Client: Which surface of human bone morphogenetic protein 8A does this antibody Fv cover?

The target: AVRPLRRRQPKKSNELPQANRLPGIFDDVRGSHGRQVCRRHELYVSFQDLGWLDWVIAPQGYSAYYCEGECSFPLDSCMNATNHAILQSLVHLMKPNAVPKACCAPTKLSATSVLYYDSSNNVILRKHRNMVVKACGCH

The starting Fv: VH: EVQLVQSGAEVKKPGASVKVSCKASGYTFTSYHIHWVRQAPGQGLEWIGGINTKNGKTVYRRKFQGRVTMTADTSTSTVYMELSSLRSEDTAVYYCARAGAILVFRVWGQGTLVTVSS VL: DVQVTQSPSSLSASVGDRVTITCRSSQSLLNLFGINLLSWYLHKPGKAPQLLIYEASKLESGVPDRFSGSGSGTDFTLTISSLQPEDFATYYCMQGLRRPATFGQGTKVEIK

Predicted complex (target, then binder):
Amino acid sequence: AVRPLRRRQPKKSNELPQANRLPGIFDDVRGSHGRQVCRRHELYVSFQDLGWLDWVIAPQGYSAYYCEGECSFPLDSCMNATNHAILQSLVHLMKPNAVPKACCAPTKLSATSVLYYDSSNNVILRKHRNMVVKACGCH
Amino acid sequence: EVQLVQSGAEVKKPGASVKVSCKASGYTFTSYHIHWVRQAPGQGLEWIGGINTKNGKTVYRRKFQGRVTMTADTSTSTVYMELSSLRSEDTAVYYCARAGAILVFRVWGQGTLVTVSS
Amino acid sequence: DVQVTQSPSSLSASVGDRVTITCRSSQSLLNLFGINLLSWYLHKPGKAPQLLIYEASKLESGVPDRFSGSGSGTDFTLTISSLQPEDFATYYCMQGLRRPATFGQGTKVEIK
């Protein structure tokens, strides 16, 4: 049986009318569970494990996440690829020794506030940018 | 004026113990921690450990673990460092120093010479 | 433990000379906020050590501005722009990022 992918297409309404042109003739990729595509994975960072609780008051840790996965051509919509990464992937396909594949890396990051002591023993609350991965993509 | 004043020089025999005092003044004693640093003749500075003066928790460098004890008396604003099972290589000038949570030693005691000889 | 290594172990210099001392750490000394937890101390026999520089580059209050610190991560430098007679001493770097606190082996600055 042929199943149209909900891969997304893409729901972004700029896609073609038949959202369902999923090419069933390439379904073997779905069944063979090879390498995972670029996506966000869970990572908890413990400040106790890092040995920072002598000067970090709060939080004691936080969910930071990380990006990992394949950025092999073709780059589909769940890989959040930049136009540059799409072009780089095409050049890699044509000349694999000339340029590497695109990298799986954060496309959106957010901050976390940290309460800590400074070198003068003052208590400081500071919003620290780029601490949490919100989205990953090939770029 | 923030000061740390230490007890006087000591001469001890190997195997004995020594207890050095460090009296703090000019600040809120429990707002900062006290650390101990020594310098043996011809050697550099060596951190021994520190004590949280509010709750009494201590951290010691591994080589001193089991031989060193640090205590704090908040009623007299005084920290003590006791080093037991003394050896000749423990001959050194011992300093107390004040730091907050971040280890930056802005205020030092005058030093206490401990001599271990038979 | 984080090791810090100073270079040179000693040097000879004249009053007025520019002196540089380096400190290399086995691990980065940057904390979460990009602050280098390295400090520099001056020590003379019979006296307590004196803080000169903290956070790699910040001058401690009351320390003359001929002293300066630079560097980041693992490589740091203390500079004395014009050596004065009172500057002949042993200088130590110390990392304060992780316990145990660790000092470099010292650099003795002697009169030529």

Consultant: It covers an aromatic patch around target Trp52, Trp55 and Tyr116, the acidic Asp54, and a polar stretch from Asp118 to Asn121. Numbering runs sequentially along each chain, without an antibody scheme. All structures and outcomes here are computed predictions, not measurements.

Client: The first variant changes heavy-chain histidine 33 to arginine and light-chain leucine 97 to phenylalanine. Neither original residue holds a steady contact. How does predicted affinity change?

Consultant: Predicted affinity rises slightly, and this becomes the current lead. The arginine forms a salt bridge with target Asp54 and hydrogen-bonds to its backbone, while the phenylalanine only grazes target Trp52. Charge pairing plausibly helps, but neither substitution is isolated.

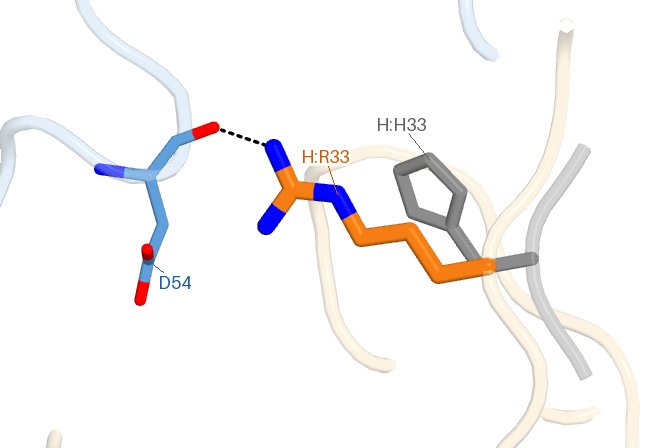
Heavy-chain histidine 33 to arginine beside target Asp54, with the old side chain gray, the new one orange and the target blue. Throughout, dashed lines are the polar contacts of just the one model drawn; a bond that most other predictions lack is treated as absent in the text.

Client: Heavy-chain Arg106 hydrogen-bonds to the target's Ser119 backbone, and light-chain Leu32 rests against target Phe47, Trp52 and Met131. Does changing arginine 106 to glutamine and leucine 32 to isoleucine sacrifice binding strength?

Consultant: No, predicted strength is preserved, and the current lead stays. Glutamine makes no lasting contact. Isoleucine meets target Trp52, Trp55 and His128, with a backbone hydrogen bond to the histidine, so gains may offset losses.

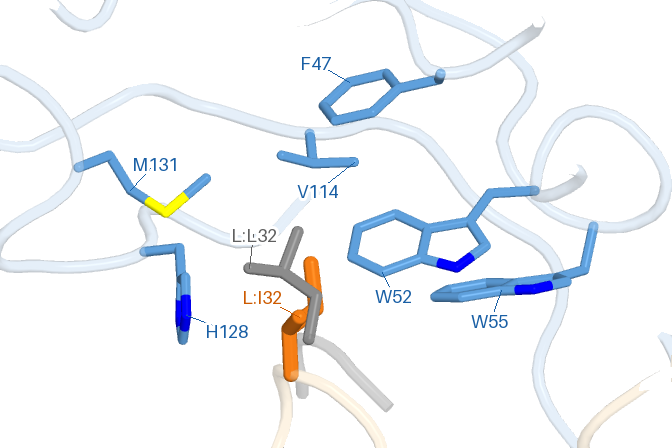
Light-chain leucine 32 to isoleucine among target Phe47, Trp52, Trp55, His128 and Met131.

Client: Heavy-chain Ala101 touches target Trp55 and Tyr117, with a backbone hydrogen bond to Asn121. Light-chain Phe33 lies against target Trp55, Val114, Tyr116 and His128. Could you help me understand how alanine 101 to valine with phenylalanine 33 to leucine affects recognition?

Consultant: Predicted recognition suffers, so neither is kept. Valine adds contact with target Asp54, but leucine loses target Val114, and heavy-chain Arg33 loses its hydrogen bond to the Asp54 backbone. Leucine may fill the patch less well than a ring, though valine could share the blame.

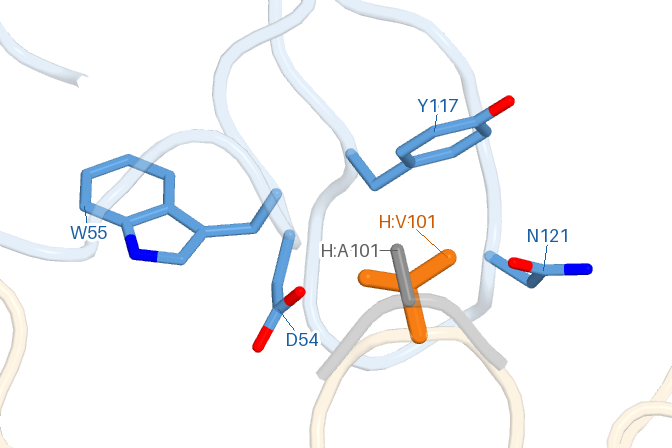
Heavy-chain alanine 101 to valine near target Asp54, Trp55, Tyr117 and Asn121.

Client: Heavy-chain Tyr32 leans on target Asn121, while light-chain Leu37 just brushes target Ser119. Does tyrosine 32 to aspartate with leucine 37 to valine cost us any binding?

Consultant: Yes, predicted binding weakens, and both are dropped. The antibody cannot be placed reliably, so there are no contacts to explain why.

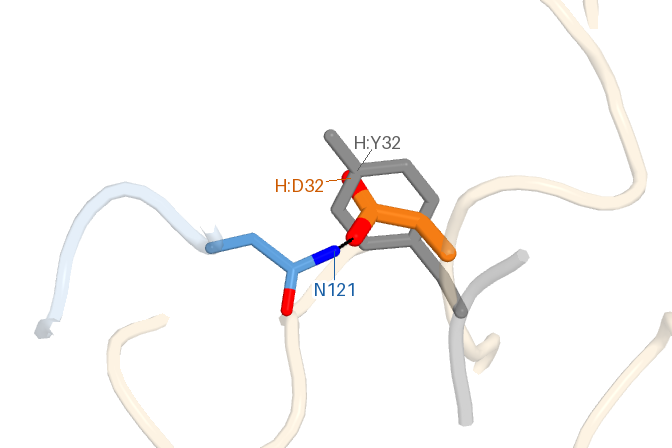
Heavy-chain tyrosine 32 to aspartate, shown with target Asn121.

Client: Describe the change in affinity from heavy-chain alanine 101 to lysine with light-chain asparagine 31 to isoleucine. The alanine contacts target Trp55, Tyr117 and Asn121, and the asparagine hardly reaches Trp55.

Consultant: Predicted affinity rises, and both join the current lead. Lysine keeps alanine's contacts, while isoleucine settles against target Trp52 and Trp55. Covering those rings with a nonpolar side chain may outweigh heavy-chain Arg33 losing its hydrogen bond to the target backbone, though the credit belongs to the pair.

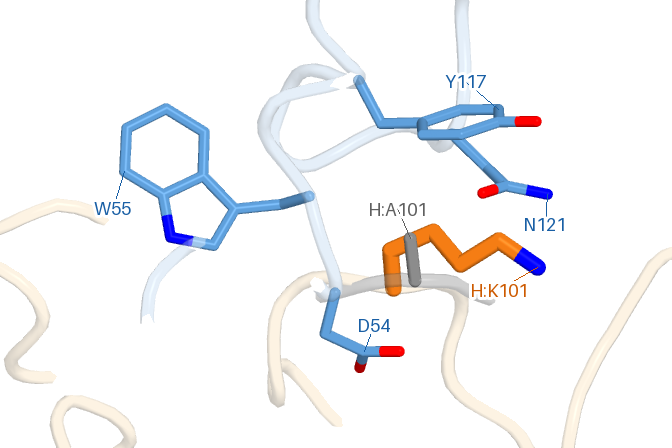
Heavy-chain alanine 101 to lysine near target Asp54, Trp55, Tyr117 and Asn121.

Client: Does light-chain leucine 32 to isoleucine alone sacrifice strength? The leucine still touches target Phe47, Trp52 and Met131.

Consultant: No, modelled strength is preserved, and the current lead is unchanged. Isoleucine keeps target Trp52 and Met131 but loses Phe47, and some contacts elsewhere go, including light-chain Arg99's salt bridge. A similarly sized hydrophobic residue seems adequate.

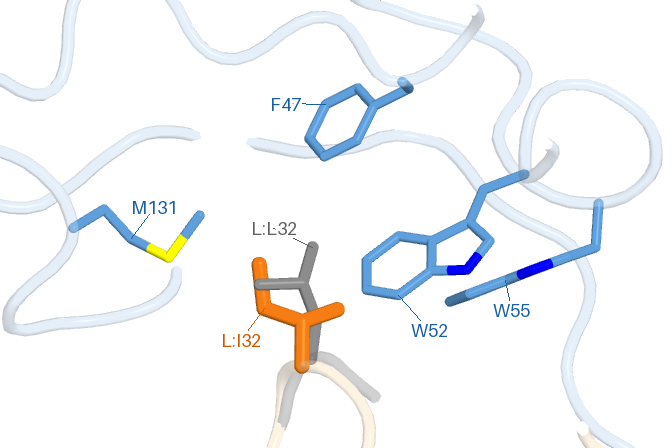
Light-chain leucine 32 to isoleucine with target Phe47, Trp52, Trp55 and Met131.

Client: I wonder how light-chain phenylalanine 33 to lysine affects recognition. The ring now sits against target Val114, Tyr116 and His128.

Consultant: Predicted recognition suffers badly, so phenylalanine stays. No dependable binding arrangement emerges. A flexible, charged side chain is probably a poor replacement for a ring on this largely nonpolar strand surface.

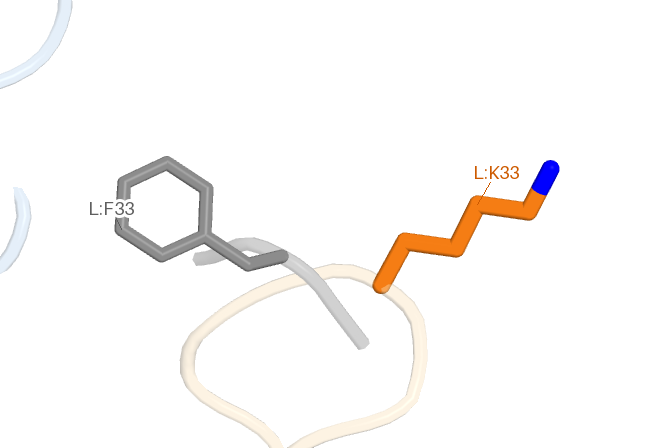
Light-chain phenylalanine 33 to lysine, with the previous binder laid onto the new pose.

Client: Light-chain Arg98 hydrogen-bonds to the backbone of target Leu50, in a helix. Does arginine 98 to leucine cost us anything?

Consultant: Yes, some predicted binding is lost, and arginine stays. Leucine finds no steady partner, and light-chain Tyr54 leaves target Ser119, although heavy-chain Arg106 gains target Ser120. Leucine's side chain cannot donate a hydrogen bond, but that may be only part of the explanation.

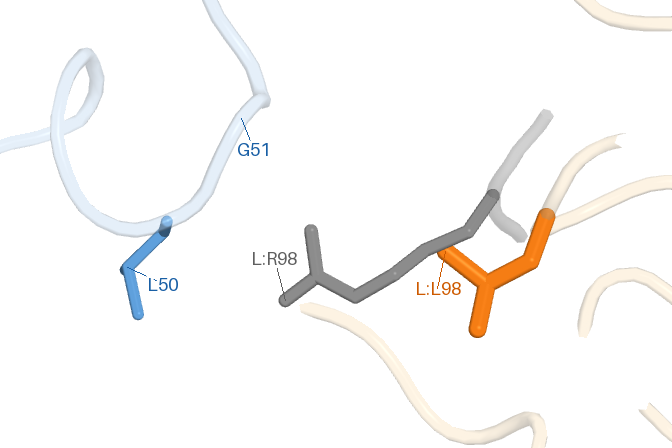
Light-chain arginine 98 to leucine beside target Leu50 and Gly51.

Client: What happens to affinity with light-chain isoleucine 31 to valine and phenylalanine 33 to tyrosine? The isoleucine covers target Trp52 and Trp55, the phenylalanine target Val114, Tyr116 and His128.

Consultant: Predicted affinity falls sharply, and neither is adopted. The complex is too uncertain to read contacts from. Valine's shorter reach or tyrosine's added hydroxyl might disturb a close fit.

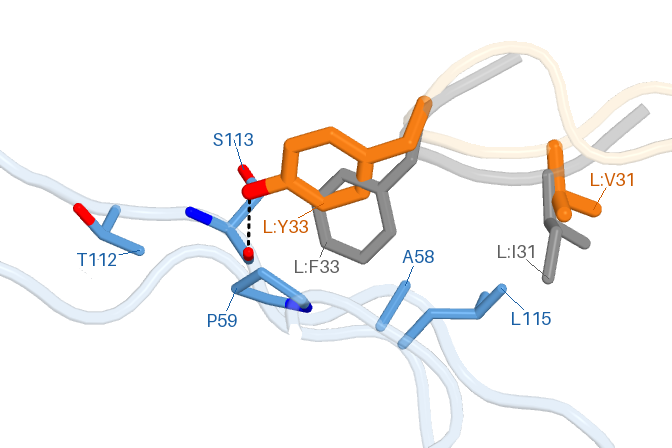
Light-chain isoleucine 31 to valine and phenylalanine 33 to tyrosine, with the previous binder laid onto the new pose near target Ala58, Pro59, Thr112, Ser113 and Leu115.

Client: Does light-chain leucine 37 to methionine with arginine 98 to asparagine sacrifice strength? The leucine has no stable contact, and the arginine bonds to target Leu50.

Consultant: No, computed strength is preserved, and the current lead stands. Neither new residue engages the target steadily, and light-chain Arg99's salt bridge goes. A new backbone hydrogen bond between light-chain Phe33 and target His128 may compensate.

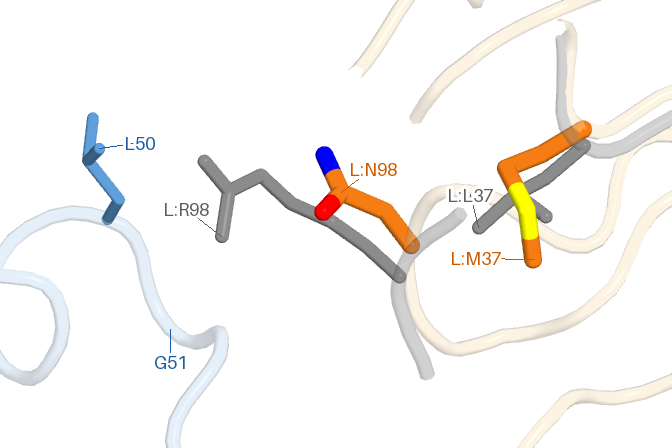
Light-chain arginine 98 to asparagine and leucine 37 to methionine, shown with target Leu50 and Gly51.

Client: Help me understand recognition after heavy-chain lysine 101 to isoleucine with light-chain arginine 98 to valine. The lysine contacts target Trp55, Tyr117 and Asn121, the arginine target Leu50.

Consultant: Predicted recognition looks essentially the same, so neither is carried forward. Isoleucine keeps lysine's contacts and adds target Asp54, while valine gives up the Leu50 bond. That bond therefore appears dispensable in some settings.

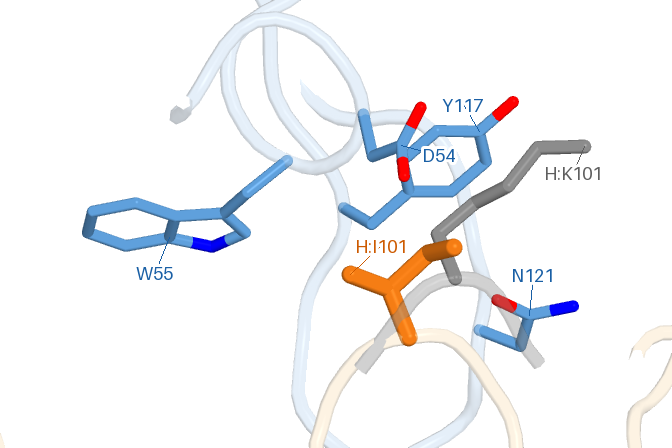
Heavy-chain lysine 101 to isoleucine near target Asp54, Trp55, Tyr117 and Asn121.

Client: Is there a cost to heavy-chain lysine 101 to glutamine with light-chain leucine 32 to tyrosine? The lysine has those same partners, and the leucine has target Phe47, Trp52 and Met131.

Consultant: Yes, much predicted binding is lost, and both are discarded. Glutamine retains lysine's contacts. Tyrosine keeps target Trp52 but trades Phe47 and Met131 for Trp55 and Tyr116, and heavy-chain Arg33 loses its salt bridge. The bulkier ring may not fit leucine's place, though glutamine cannot be ruled out.

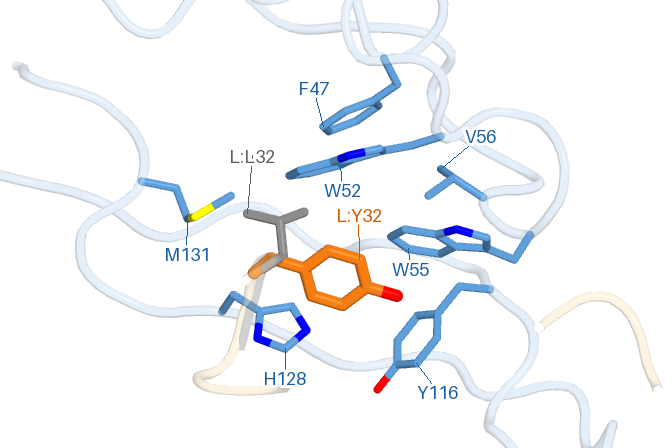
Light-chain leucine 32 to tyrosine among target Phe47, Trp52, Trp55, Tyr116 and Met131.

Client: Heavy-chain Arg106 bonds to the target's Ser119 backbone, and light-chain Arg99 forms a salt bridge with target Asp54. Does arginine 106 to histidine with arginine 99 to tyrosine sacrifice strength?

Consultant: No, expected strength is preserved, leaving the current lead in place. Histidine keeps the hydrogen bond and adds target Ser120, while tyrosine has no lasting contact. Heavy-chain Arg33 may be partner enough for target Asp54.

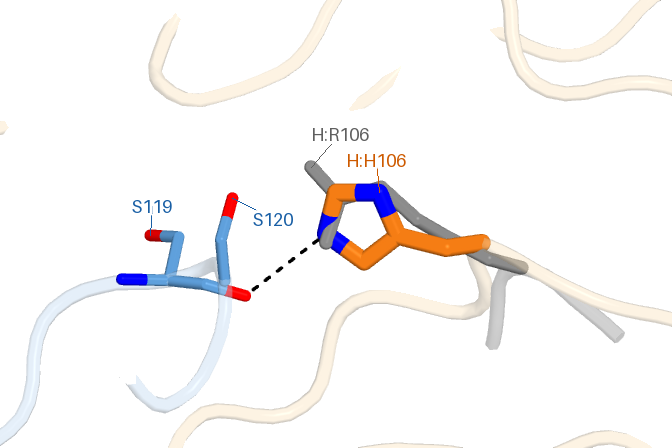
Heavy-chain arginine 106 to histidine beside target Ser119 and Ser120.

Client: Heavy-chain Ile102 rests on target Trp55 and Ser119, and light-chain Phe33 on target Val114, Tyr116 and His128. How does isoleucine 102 to serine with phenylalanine 33 to valine affect recognition?

Consultant: Predicted recognition suffers greatly, and neither is kept. The antibody's placement is unreliable. Shrinking two hydrophobic side chains probably removes too much packing, but their shares are unknown.

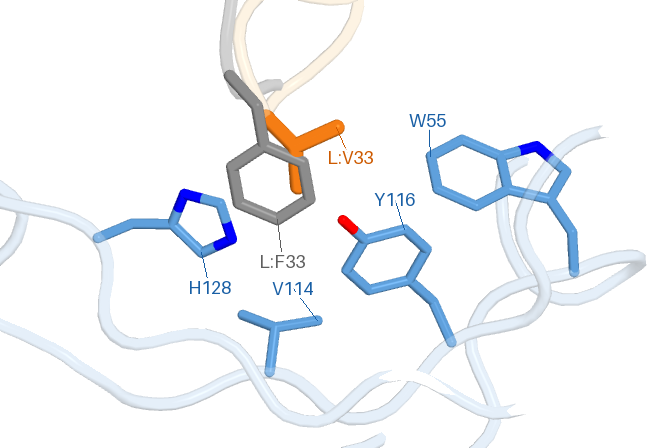
Light-chain phenylalanine 33 to valine with target Trp55, Val114, Tyr116 and His128.

Client: Does heavy-chain lysine 101 to glycine cost us any binding? The lysine lies against target Trp55 and Tyr117, with a backbone hydrogen bond to Asn121.

Consultant: No, it gains predicted binding and becomes the current lead. Glycine only skims target Asp54, Trp55 and Asn121, but heavy-chain Arg33 and light-chain Arg99 now both press against Asp54. Removing the side chain may let these neighbours settle closer.

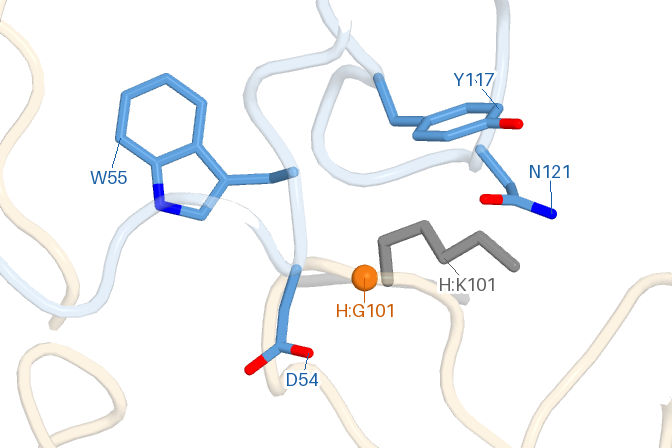
Heavy-chain lysine 101 to glycine near target Asp54, Trp55, Tyr117 and Asn121.

Client: Which design comes out best overall?

Consultant: That glycine variant. It differs from the start by heavy-chain Arg33 and Gly101 and light-chain Ile31 and Phe97. Its predicted binding is far better, with moderate confidence in the modelled interface.

Its sequence: VH: EVQLVQSGAEVKKPGASVKVSCKASGYTFTSYRIHWVRQAPGQGLEWIGGINTKNGKTVYRRKFQGRVTMTADTSTSTVYMELSSLRSEDTAVYYCARAGGILVFRVWGQGTLVTVSS VL: DVQVTQSPSSLSASVGDRVTITCRSSQSLLILFGINLLSWYLHKPGKAPQLLIYEASKLESGVPDRFSGSGSGTDFTLTISSLQPEDFATYYCMQGFRRPATFGQGTKVEIK

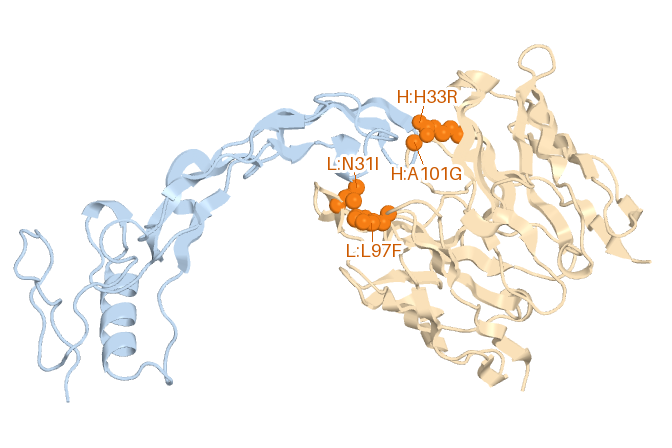
The final complex, with the target pale blue, the binder pale orange and side chains that differ from the start as orange spheres.

Client: What does this target want from a binder?

Consultant: The predictions favor a closely fitted hydrophobic stretch in light-chain CDR1: Ile31 over target Trp52 and Trp55, leucine or isoleucine at 32 against target Trp52 and Met131, and Phe33 on target Val114, Tyr116 and His128. In the heavy chain, they favor a positive Arg33 facing target Asp54 and glycine at 101. Heavy-chain Tyr32 and Ile102 look worth keeping along the polar stretch, though neither is changed alone.

Heavy-chain 106 and light-chain 99 appear more tolerant, and light-chain 98 gives mixed results, with leucine unfavorable. Be wary of a bulky ring at light-chain 32. Above all, avoid replacing light-chain Phe33, since every variant that does so is predicted to bind less well.